Designing a nanobody against a Sel1 repeat family protein

The target is a Sel1 repeat family protein: MDYVLRRREPEASNTSDAAVADNPRQTAQWLLACAAQGELEAQALLGQILLDGHGIQRDPALARRWFSIAAARGHSMAINMLGRCHEHGWGGATDLPAALNCYQSAAAKGLDWAMYNQANLLATGRAGVVDLAQAFCLYQQAAELGHAKSMNLLGRFYEEGTVVLADPQTALEWFRRSAEGGDFRGQFSYAGRLLEQGDLTGAISWFNTALATGNLNFLRSASRTLQGLNHPELYDISQRYAQRTAELESSV

The starting nanobody, numbered sequentially along its chain: QVQLVESGGGLVQSGDSLRLSCTASGRSFLSLTMGWYRQAPGKRRELVADITFLGSTNYADSVKGRFTISRDNTKDTVYLQMNSLKPEDTAVYYCNAYEIYQKENYWGKGTQVTVSS

Folding the sequences together gives this model.
């Protein structure tokens, strides 16, 4: 495995090639060769670069086929990505029951992201089955492996008392761990709890941390939440959220 | 989850060398672009160097020619060889992993490097 991914082709006869331009194309060529030779990790990586178009023309249908090859050999991330292809219709039709089956298989192999993805489908019922008890168990398993997004969702189960007795103190600890693990939704959740406890300085610190890494969908929701609080001491941070949201919306 | 453990920091004198190491676990190392960032007191965290999952490297201008990033895929470890250290290199150095399937960043807790004149 290691030797195949370290191998580099000699530079093309062009003497002025930029390292960035040569590297993505050379990367794709090496992965194609390694995948053709049966290297399992290369087969999964090839699927990903085809999905993204990194050094190779984007081809989601071919990406799905390479993920299928690696998945058939038990590669847990390839199984998860095949599930993502089914969930989002990448390289084919959307098939949520198939996505759920892929996530279940990858989760059984111990992949925290697959536990999270399986739990999301079970909690929402998008794949035709609602099972909040199993979703809770999967979020807990992923959280115990250090999966920060699952920690945040687990905290919400304890906060709301969903399939478990409500336990705000347990919820607080999971939100803290999610925040420290780098999940911007967990950072926002934890900041909100610090605010409720009267720790304004700590709350603003975590709101700023979440702002720095939050995506557009999060920022839209978070901005509405902060504005709705109408809290005089949060005016500055609320304005920063609104400004960042507008910046991301205008950068299309 | 990706866990990152840094080592190799310390106090050295100007002109000295240090080698930082960062060992990754919890995910296939081949799916990770590894990097080193640093943060001096009162400054923003800045990229020092990174190395893609296939070994392509990139360096900040301030460290080119003095620092070398490398990875050992058999040990799931990335290294930063820091030569000709200067007082302005004083910072907490953080290991970073960018996971290509989920496009998520993971961070170590950091290791202090202090360069005295």
């Amino acid at each position: 495995m290691d030797y195949v991914l370290r191998r580099r082709e000699p530079e093309a006869s062009n003497t002025s090639d930029a390292a960035v331009a040569d590297n993505p194309r050379q990367t794709a060529q090496w992965l194609l060769a390694c995948a053709a030779q049966g290297e399992l990790e290369a087969q999964a990586l090839l699927g990903q670069i085809l999905l993204d178009g990194h050094g190779i023309q984007r081809d989601p249908a071919l990406a799905r086929r390479w993920f299928s090859i690696a998945a058939a050999r038990g590669h847990s991330m390839a199984i998860n990505m095949l599930g993502r292809c089914h969930e989002h219709g990448w390289g084919g039709a959307t098939d949520l029951p198939a996505a759920l089956n892929c996530y279940q298989s990858a989760a059984a192999k111990g992949l925290d992201w697959a536990m999270y993805n399986q739990a999301n489908l079970l909690a929402t019922g998008r794949a035709g089955v609602v099972d909040l008890a199993q979703a809770f168990c999967l979020y807990q398993q992923a959280a115990e492996l250090g999966h920060a997004k699952s920690m945040n969702l687990l905290g919400r189960f304890y906060e709301e008392g969903t399939v478990v007795l409500a336990d705000p103190q347990t919820a607080l600890e999971w939100f803290r761990r999610s925040a420290e693990g780098g999940d911007f939704r967990g950072q926002f959740s934890y900041a909100g709890r610090l605010l409720e406890q009267g720790d304004l300085t700590g709350a603003i610190s975590w709101f700023n941390t979440a702002l720095a890494t939050g995506n557009l969908n999060f920022l839209r929701s978070a901005s509405r939440t902060l504005q709705g609080l109408n809290h005089p001491e949060l005016y500055d941070i609320s304005q920063r959220y609104a400004q960042r949201t507008a910046e991301l919306e205008s950068s299309v | 989850q990706v866990q990152l453990v840094e080592s190799g920091g310390g106090l050295v004198q100007s002109g000295d060398s240090l080698r930082l190491s960062c060992t990754a676990s919890g995910r296939s190392f081949l799916s990770l672009t590894m990097g080193w960032y640093r943060q001096a007191p009162g400054k923003r965290r800045e990229l020092v160097a990174d190395i893609t999952f296939l070994g392509s490297t990139n360096y900040a201008d301030s460290v080119k020619g003095r620092f070398t990033i490398s990875r050992d895929n058999t040990k799931d470890t990335v290294y930063l060889q820091m030569n000709s250290l200067k007082p302005e290199d004083t910072a907490v150095y953080y290991c970073n992993a960018y996971e290509i399937y989920q496009k998520e960043n993971y961070w170590g807790k950091g290791t202090q490097v202090t360069v005295s004149s």

Every structure and binding outcome here comes from computational prediction, not measurement.

1. What do L54S, G55M and E104R in the binder do to target engagement? Result: Much weaker engagement is predicted. Binder S54 meets target W30 instead of T27, and M55 finds no lasting partner. R104 stays against target W113 but puts positive charge near target K149, a plausible source of repulsion. The binder shifts, and its Y106 loses a hydrogen bond to W113. The starting sequence remains the working design.

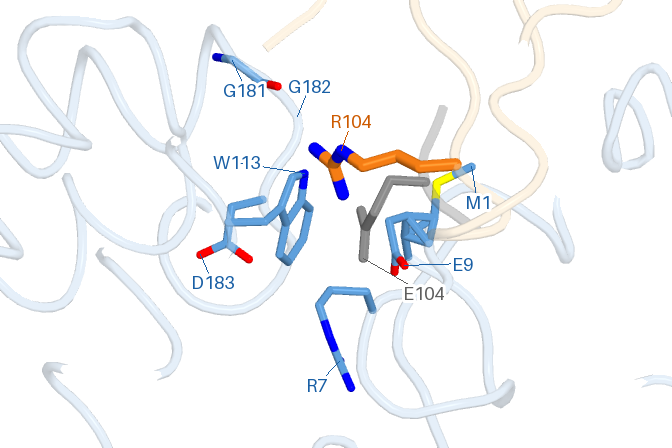
E104R near target W113 and D183, with the old side chain gray, the new one orange and target residues blue. Dashes in these pictures mark polar contacts in a single prediction; only those that persist from model to model count as bonds in the text.

2. Can you tell how L54F and Q102P affect recognition of the target? Result: Predicted recognition suffers badly, and neither change is kept. Binder L54 normally rests against target T27, and Q102 against target W113. The mutant cannot be placed reliably, so contacts offer no explanation, though proline might distort the CDR3 loop.

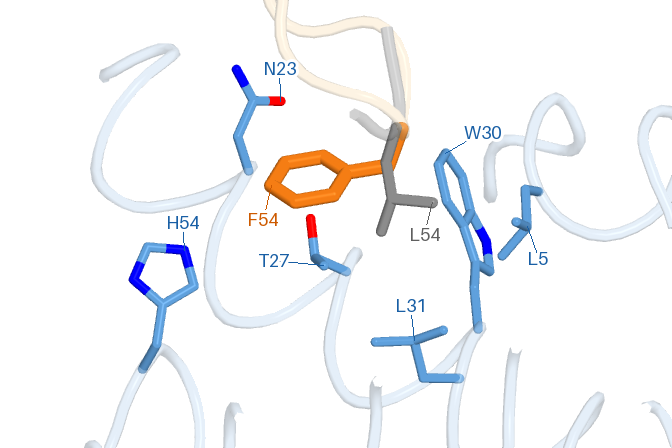
L54F laid onto the working design's pose, near target T27, W30 and L31.

3. Which way does binding move with E99V and Y101L? Result: Steeply downward in the prediction, so both are dropped. Binder E99 only grazes target M77, but Y101 nestles among target A44, L45, Q48, M77 and M81 and hydrogen-bonds to the L45 backbone. Leucine lacks both ring and hydroxyl, which may be why no dependable pose emerges.

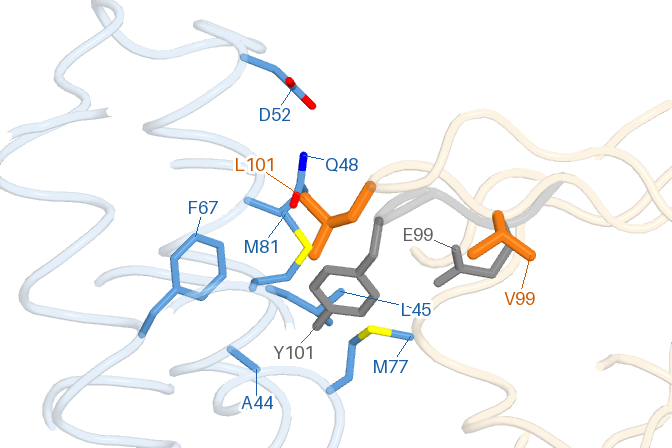
Y101L and E99V laid onto the working design's pose, near target L45, Q48 and M77.

4. Judge the K103R, Y106W mutant: does binding drop? Result: Yes, predicted binding drops sharply, and the working design stands. Binder K103 forms a salt bridge with target D52, and Y106 a hydrogen bond with target W113. The changes preserve charge and aromatic character, yet the mutant's placement is uncertain. Perhaps the larger side chains fit poorly.

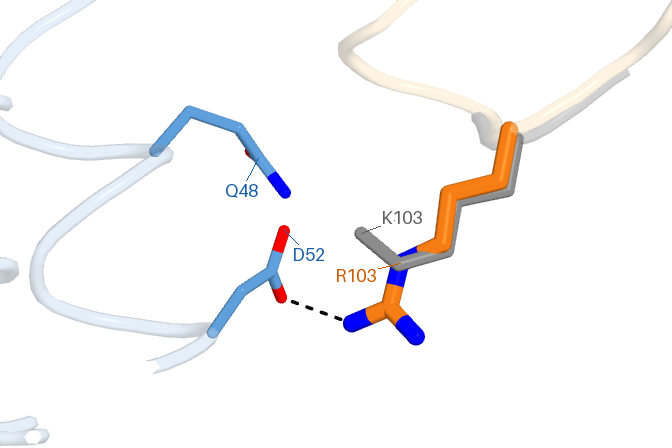
K103R with target Q48 and D52.

5. What consequence do you predict for S28R, S31G and L54T? Result: Probably weaker engagement, so none is retained. Binder positions 28 and 31 lose their light touches on target E41 and L45, while T54 still meets target T27. As the pose moves, binder Q102 gains a hydrogen bond to target N80, but Q1 lets go of target G146. The losses seem to outweigh the gain.

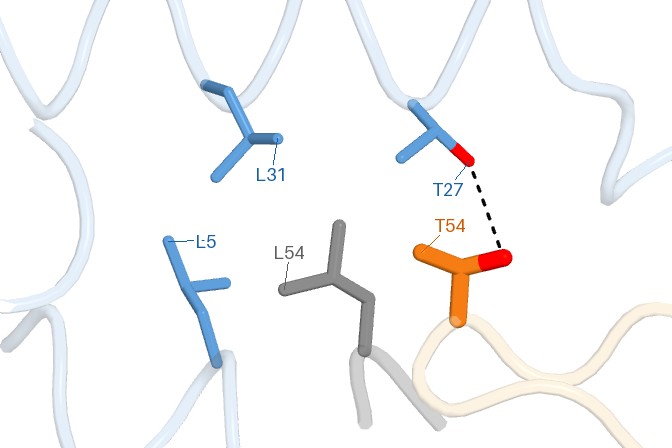
L54T with target L5, T27 and L31.

6. How well does the binder recognise the target with S28Y and Y106F? Result: Predicted recognition looks essentially the same, and the working design stays. Binder Y28 reaches target L111, and in the shifted pose Y101 gains a hydrogen bond to the backbone of target A44. These gains may offset the lost hydrogen bonds from binder Y106 and Q1, and the broken salt bridge from binder R27 to target D112.

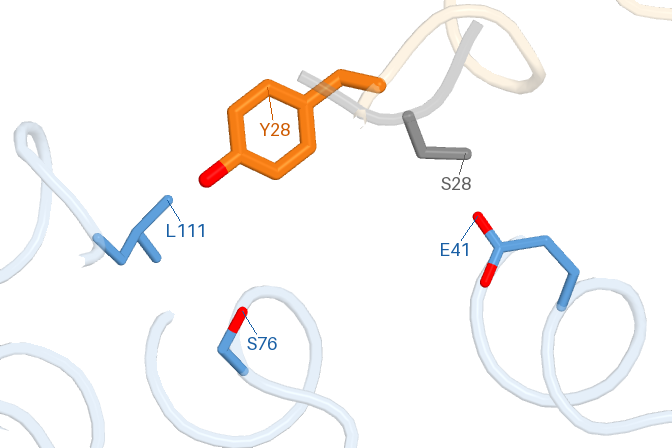
S28Y with target E41, S76 and L111.

7. For L54F, I100V and Q102P, what is the direction of any change in binding? Result: Downward, by a large predicted margin, and the mutant is discarded. It repeats mutant 2 while also shortening binder I100, which lies against target L45 and Q48. Again no trustworthy pose appears, so valine does not rescue the other two changes, whose separate effects remain unknown.

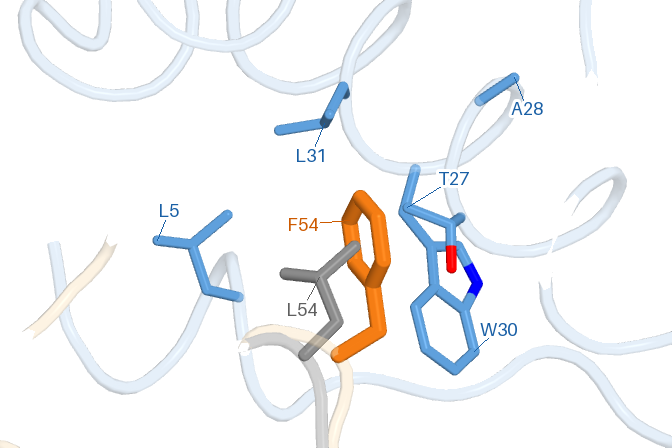
L54F overlaid on the working design's pose, near target T27, A28 and W30.

8. Does binding drop with R27F and F53S? Result: Yes, computed binding falls, and both are set aside. Binder F27 loses arginine's salt bridge to target D112 and its contact with M77. Binder S53 merely brushes target L45, where phenylalanine had covered T27 and L45. The pose also moves, and either loss could contribute.

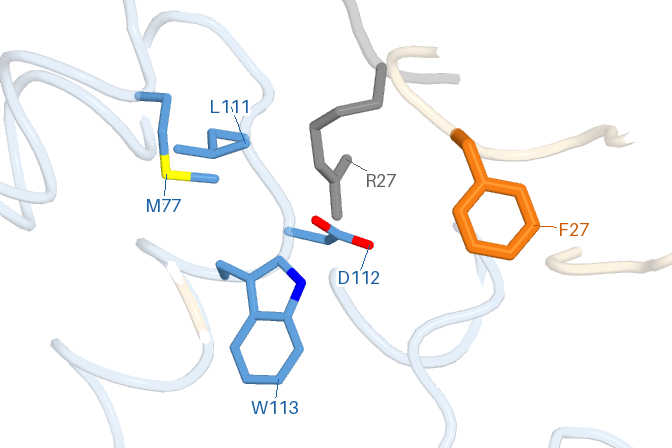
R27F with target M77, D112 and W113.

9. What should F53Y and Y106R mean for engagement? Result: Weaker engagement is expected, so neither carries forward. The binder shifts, with Y53 leaving target T27 and L45 to skim target H54. Binder R106 trades the hydrogen bond to target W113 for faint contacts around target G146. The added hydroxyl at 53 may suit the greasy L45 surface poorly, though its effect is not isolated.

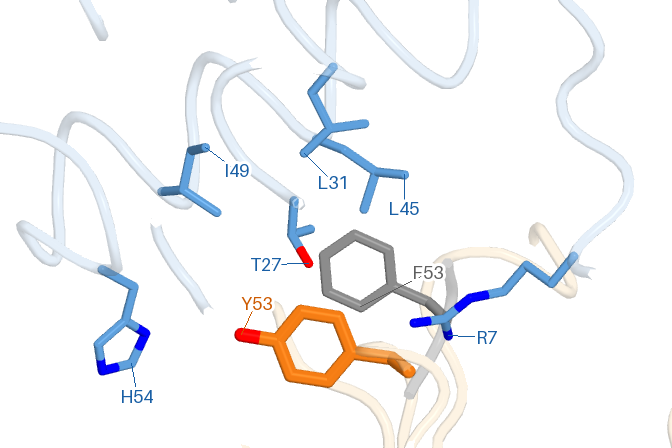
F53Y with target T27, L45 and H54.

10. Could you work out the effect of L30S and Y98F on recognition? Result: Predicted recognition improves, and this becomes the working design. Binder L30 had leaned on target L5 and E41, whereas serine hydrogen-bonds to E41, a natural pairing of hydroxyl and carboxylate. Neither ring at binder position 98 holds a steady contact here. The pose adjusts, bringing binder F53 onto target I49 and letting Q102 hydrogen-bond to target N80. The credit cannot be divided between the changes.

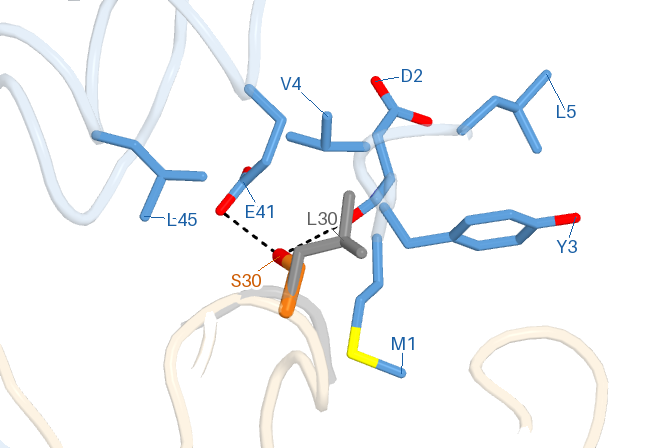
L30S with target L5, E41 and L45.

11. In which direction do S30L, L54I and Q102Y take binding? Result: Upward, as modelled, giving a new working design that still carries F98. Binder Y102 keeps glutamine's contacts with target N80, R84 and W113, adding M77 and a hydrogen bond to N117. A ring tipped with a hydroxyl seems well matched to this partly polar site. Binder I54 extends from target T27 to Q26 and W30. Restoring L30 removes its hydrogen bond to target E41, but binder S28 now supplies one. The shifted pose also gives up a salt bridge from binder E104 to target K149.

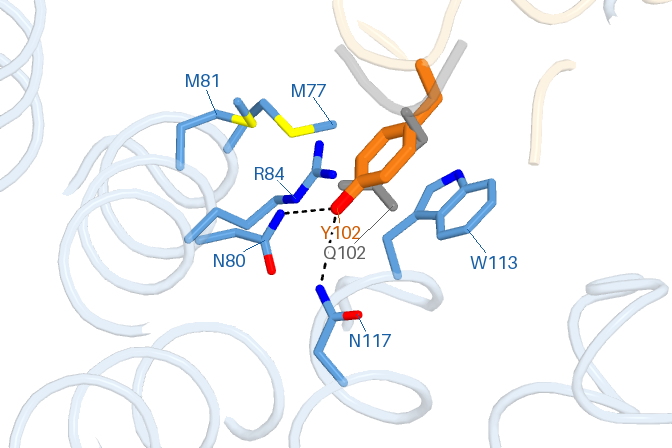
Q102Y with target M77, N80, R84, W113 and N117.

12. Consider T52R, F98D and Y101H: does binding drop? Result: Yes, it is predicted to plunge, and all three are rejected. In the working design, T52 grazes target D22, F98 lies against target A19, and Y101 fills the site around target L45. The mutant has no reliable pose to interpret. Still, aspartate may sit badly beside an acidic target loop, and histidine may fill the tyrosine's space poorly.

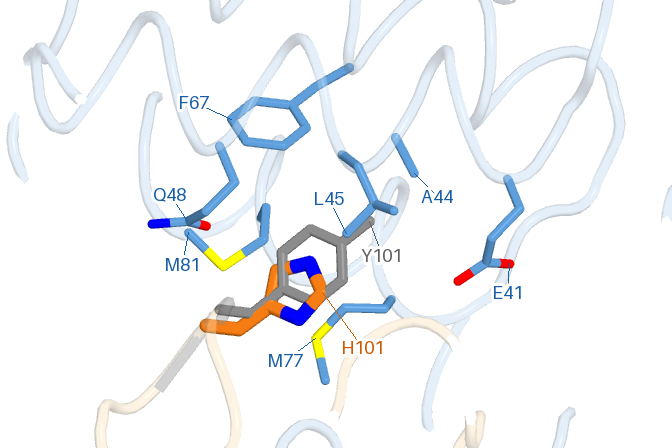
Y101H with target A44, L45, Q48 and M77.

13. What happens to engagement with I54P and Y102H? Result: It is predicted to weaken, leaving the working design unchanged. Binder P54 retains only target T27. H102 still meets target M77 and W113 but loses R84 and the hydrogen bonds to N80 and N117, plausibly because histidine has a shorter reach.

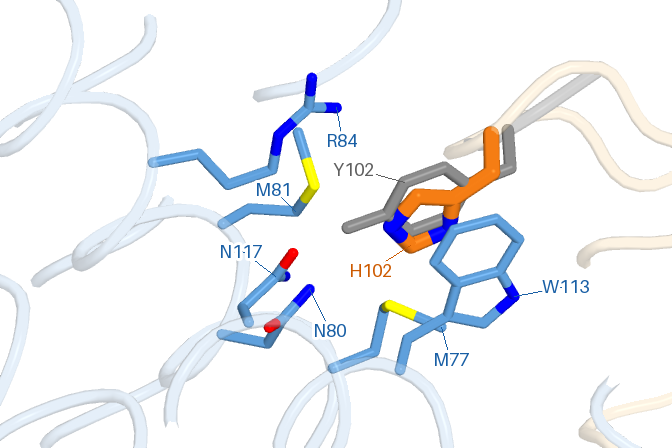
Y102H with target N80, R84, W113 and N117.

14. How would you expect S28N and D50L to affect recognition? Result: It looks about the same in the prediction, and neither is adopted. Binder N28 hydrogen-bonds to target E41 just as serine does, and L50 settles against target A21, which aspartate only skimmed. Binder I100 gains target L45 while F53 loses target W30, apparently an even trade.

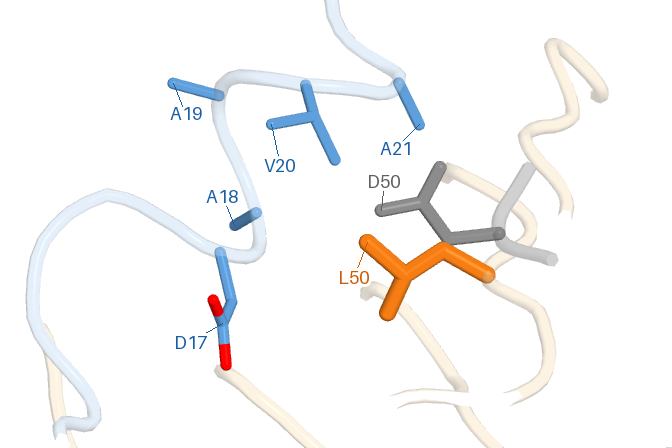
D50L with target residues D17 through A21.

15. For R27Y and D50V, which way, if any, does binding go? Result: No clear movement is predicted, so the working design holds. Binder Y27 exchanges the salt bridge to target D112 for contact with M77. Binder V50 meets target A21, and N58 gains a hydrogen bond to the backbone of target V20. As in mutant 6, the salt bridge seems dispensable when other contacts form.

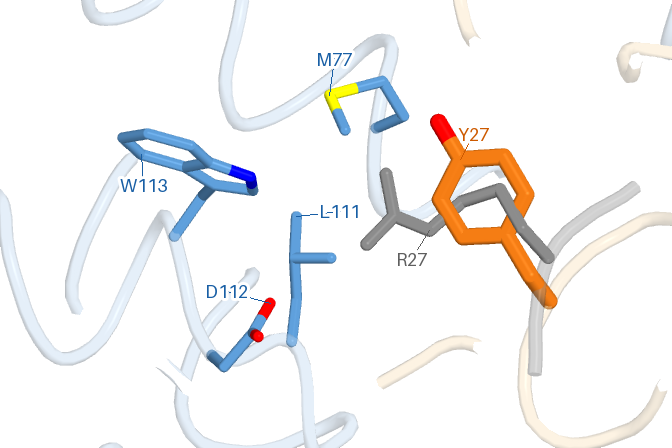
R27Y with target M77, L111 and D112.

16. Weigh I54H and I100H: does binding drop? Result: No, predicted binding climbs, and both are kept. Binder H54 preserves the contacts with target Q26, T27 and W30 and adds a hydrogen bond to T27, which isoleucine's side chain cannot make. H100 only brushes target L45 and Q48, where isoleucine pressed against Q48. Elsewhere, binder L47, T52 and F98 gain contacts with target V20, D22 and D17, respectively. These additions may explain the gain, though neither change is tested alone.

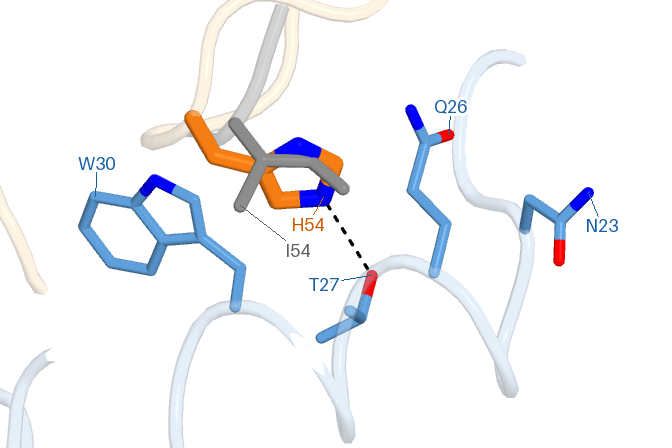
I54H with target Q26, T27 and W30.

The best design overall is mutant 16, which carries L54H, Y98F, I100H and Q102Y and is predicted to bind far better than the start: QVQLVESGGGLVQSGDSLRLSCTASGRSFLSLTMGWYRQAPGKRRELVADITFHGSTNYADSVKGRFTISRDNTKDTVYLQMNSLKPEDTAVYYCNAFEHYYKENYWGKGTQVTVSS

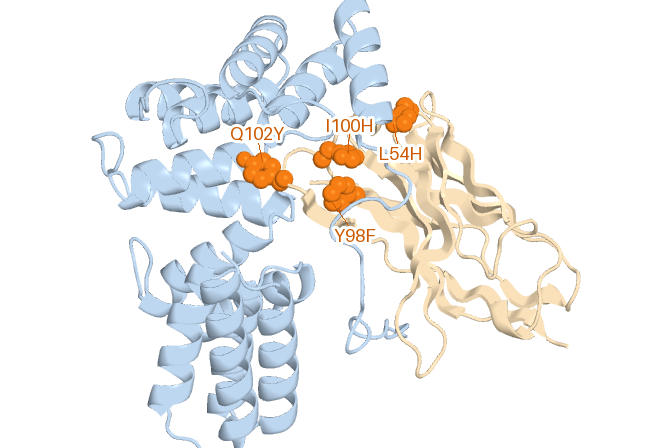
The final complex, with the target pale blue, the binder pale orange and side chains that differ from the start as orange spheres.

What, then, does this target want? The predictions favor tyrosines at binder positions 101 and 102, combining ring contact with hydrogen bonds: the first among target E41, L45, Q48 and M77, the second among target N80, R84, W113 and N117. In CDR2, they favor a hydrophobic phenylalanine at 53 and, at 54, a histidine that both covers and hydrogen-bonds to the surface around target T27.

Around this core, the favored design pairs binder K103 with target D52 and offers target E41 a small hydrogen-bond donor at position 28. Binder F98, L47 and several CDR2 residues line the target loop from D17 to D22. Binder positions 27 and 50 appear more tolerant.

Because changes always come in groups, the cautions are inferences. The predictions argue against smaller side chains at binder position 101, proline at 54 or 102, serine or tyrosine at 53, negative charge at 98, and positive charge at 104 near target K149.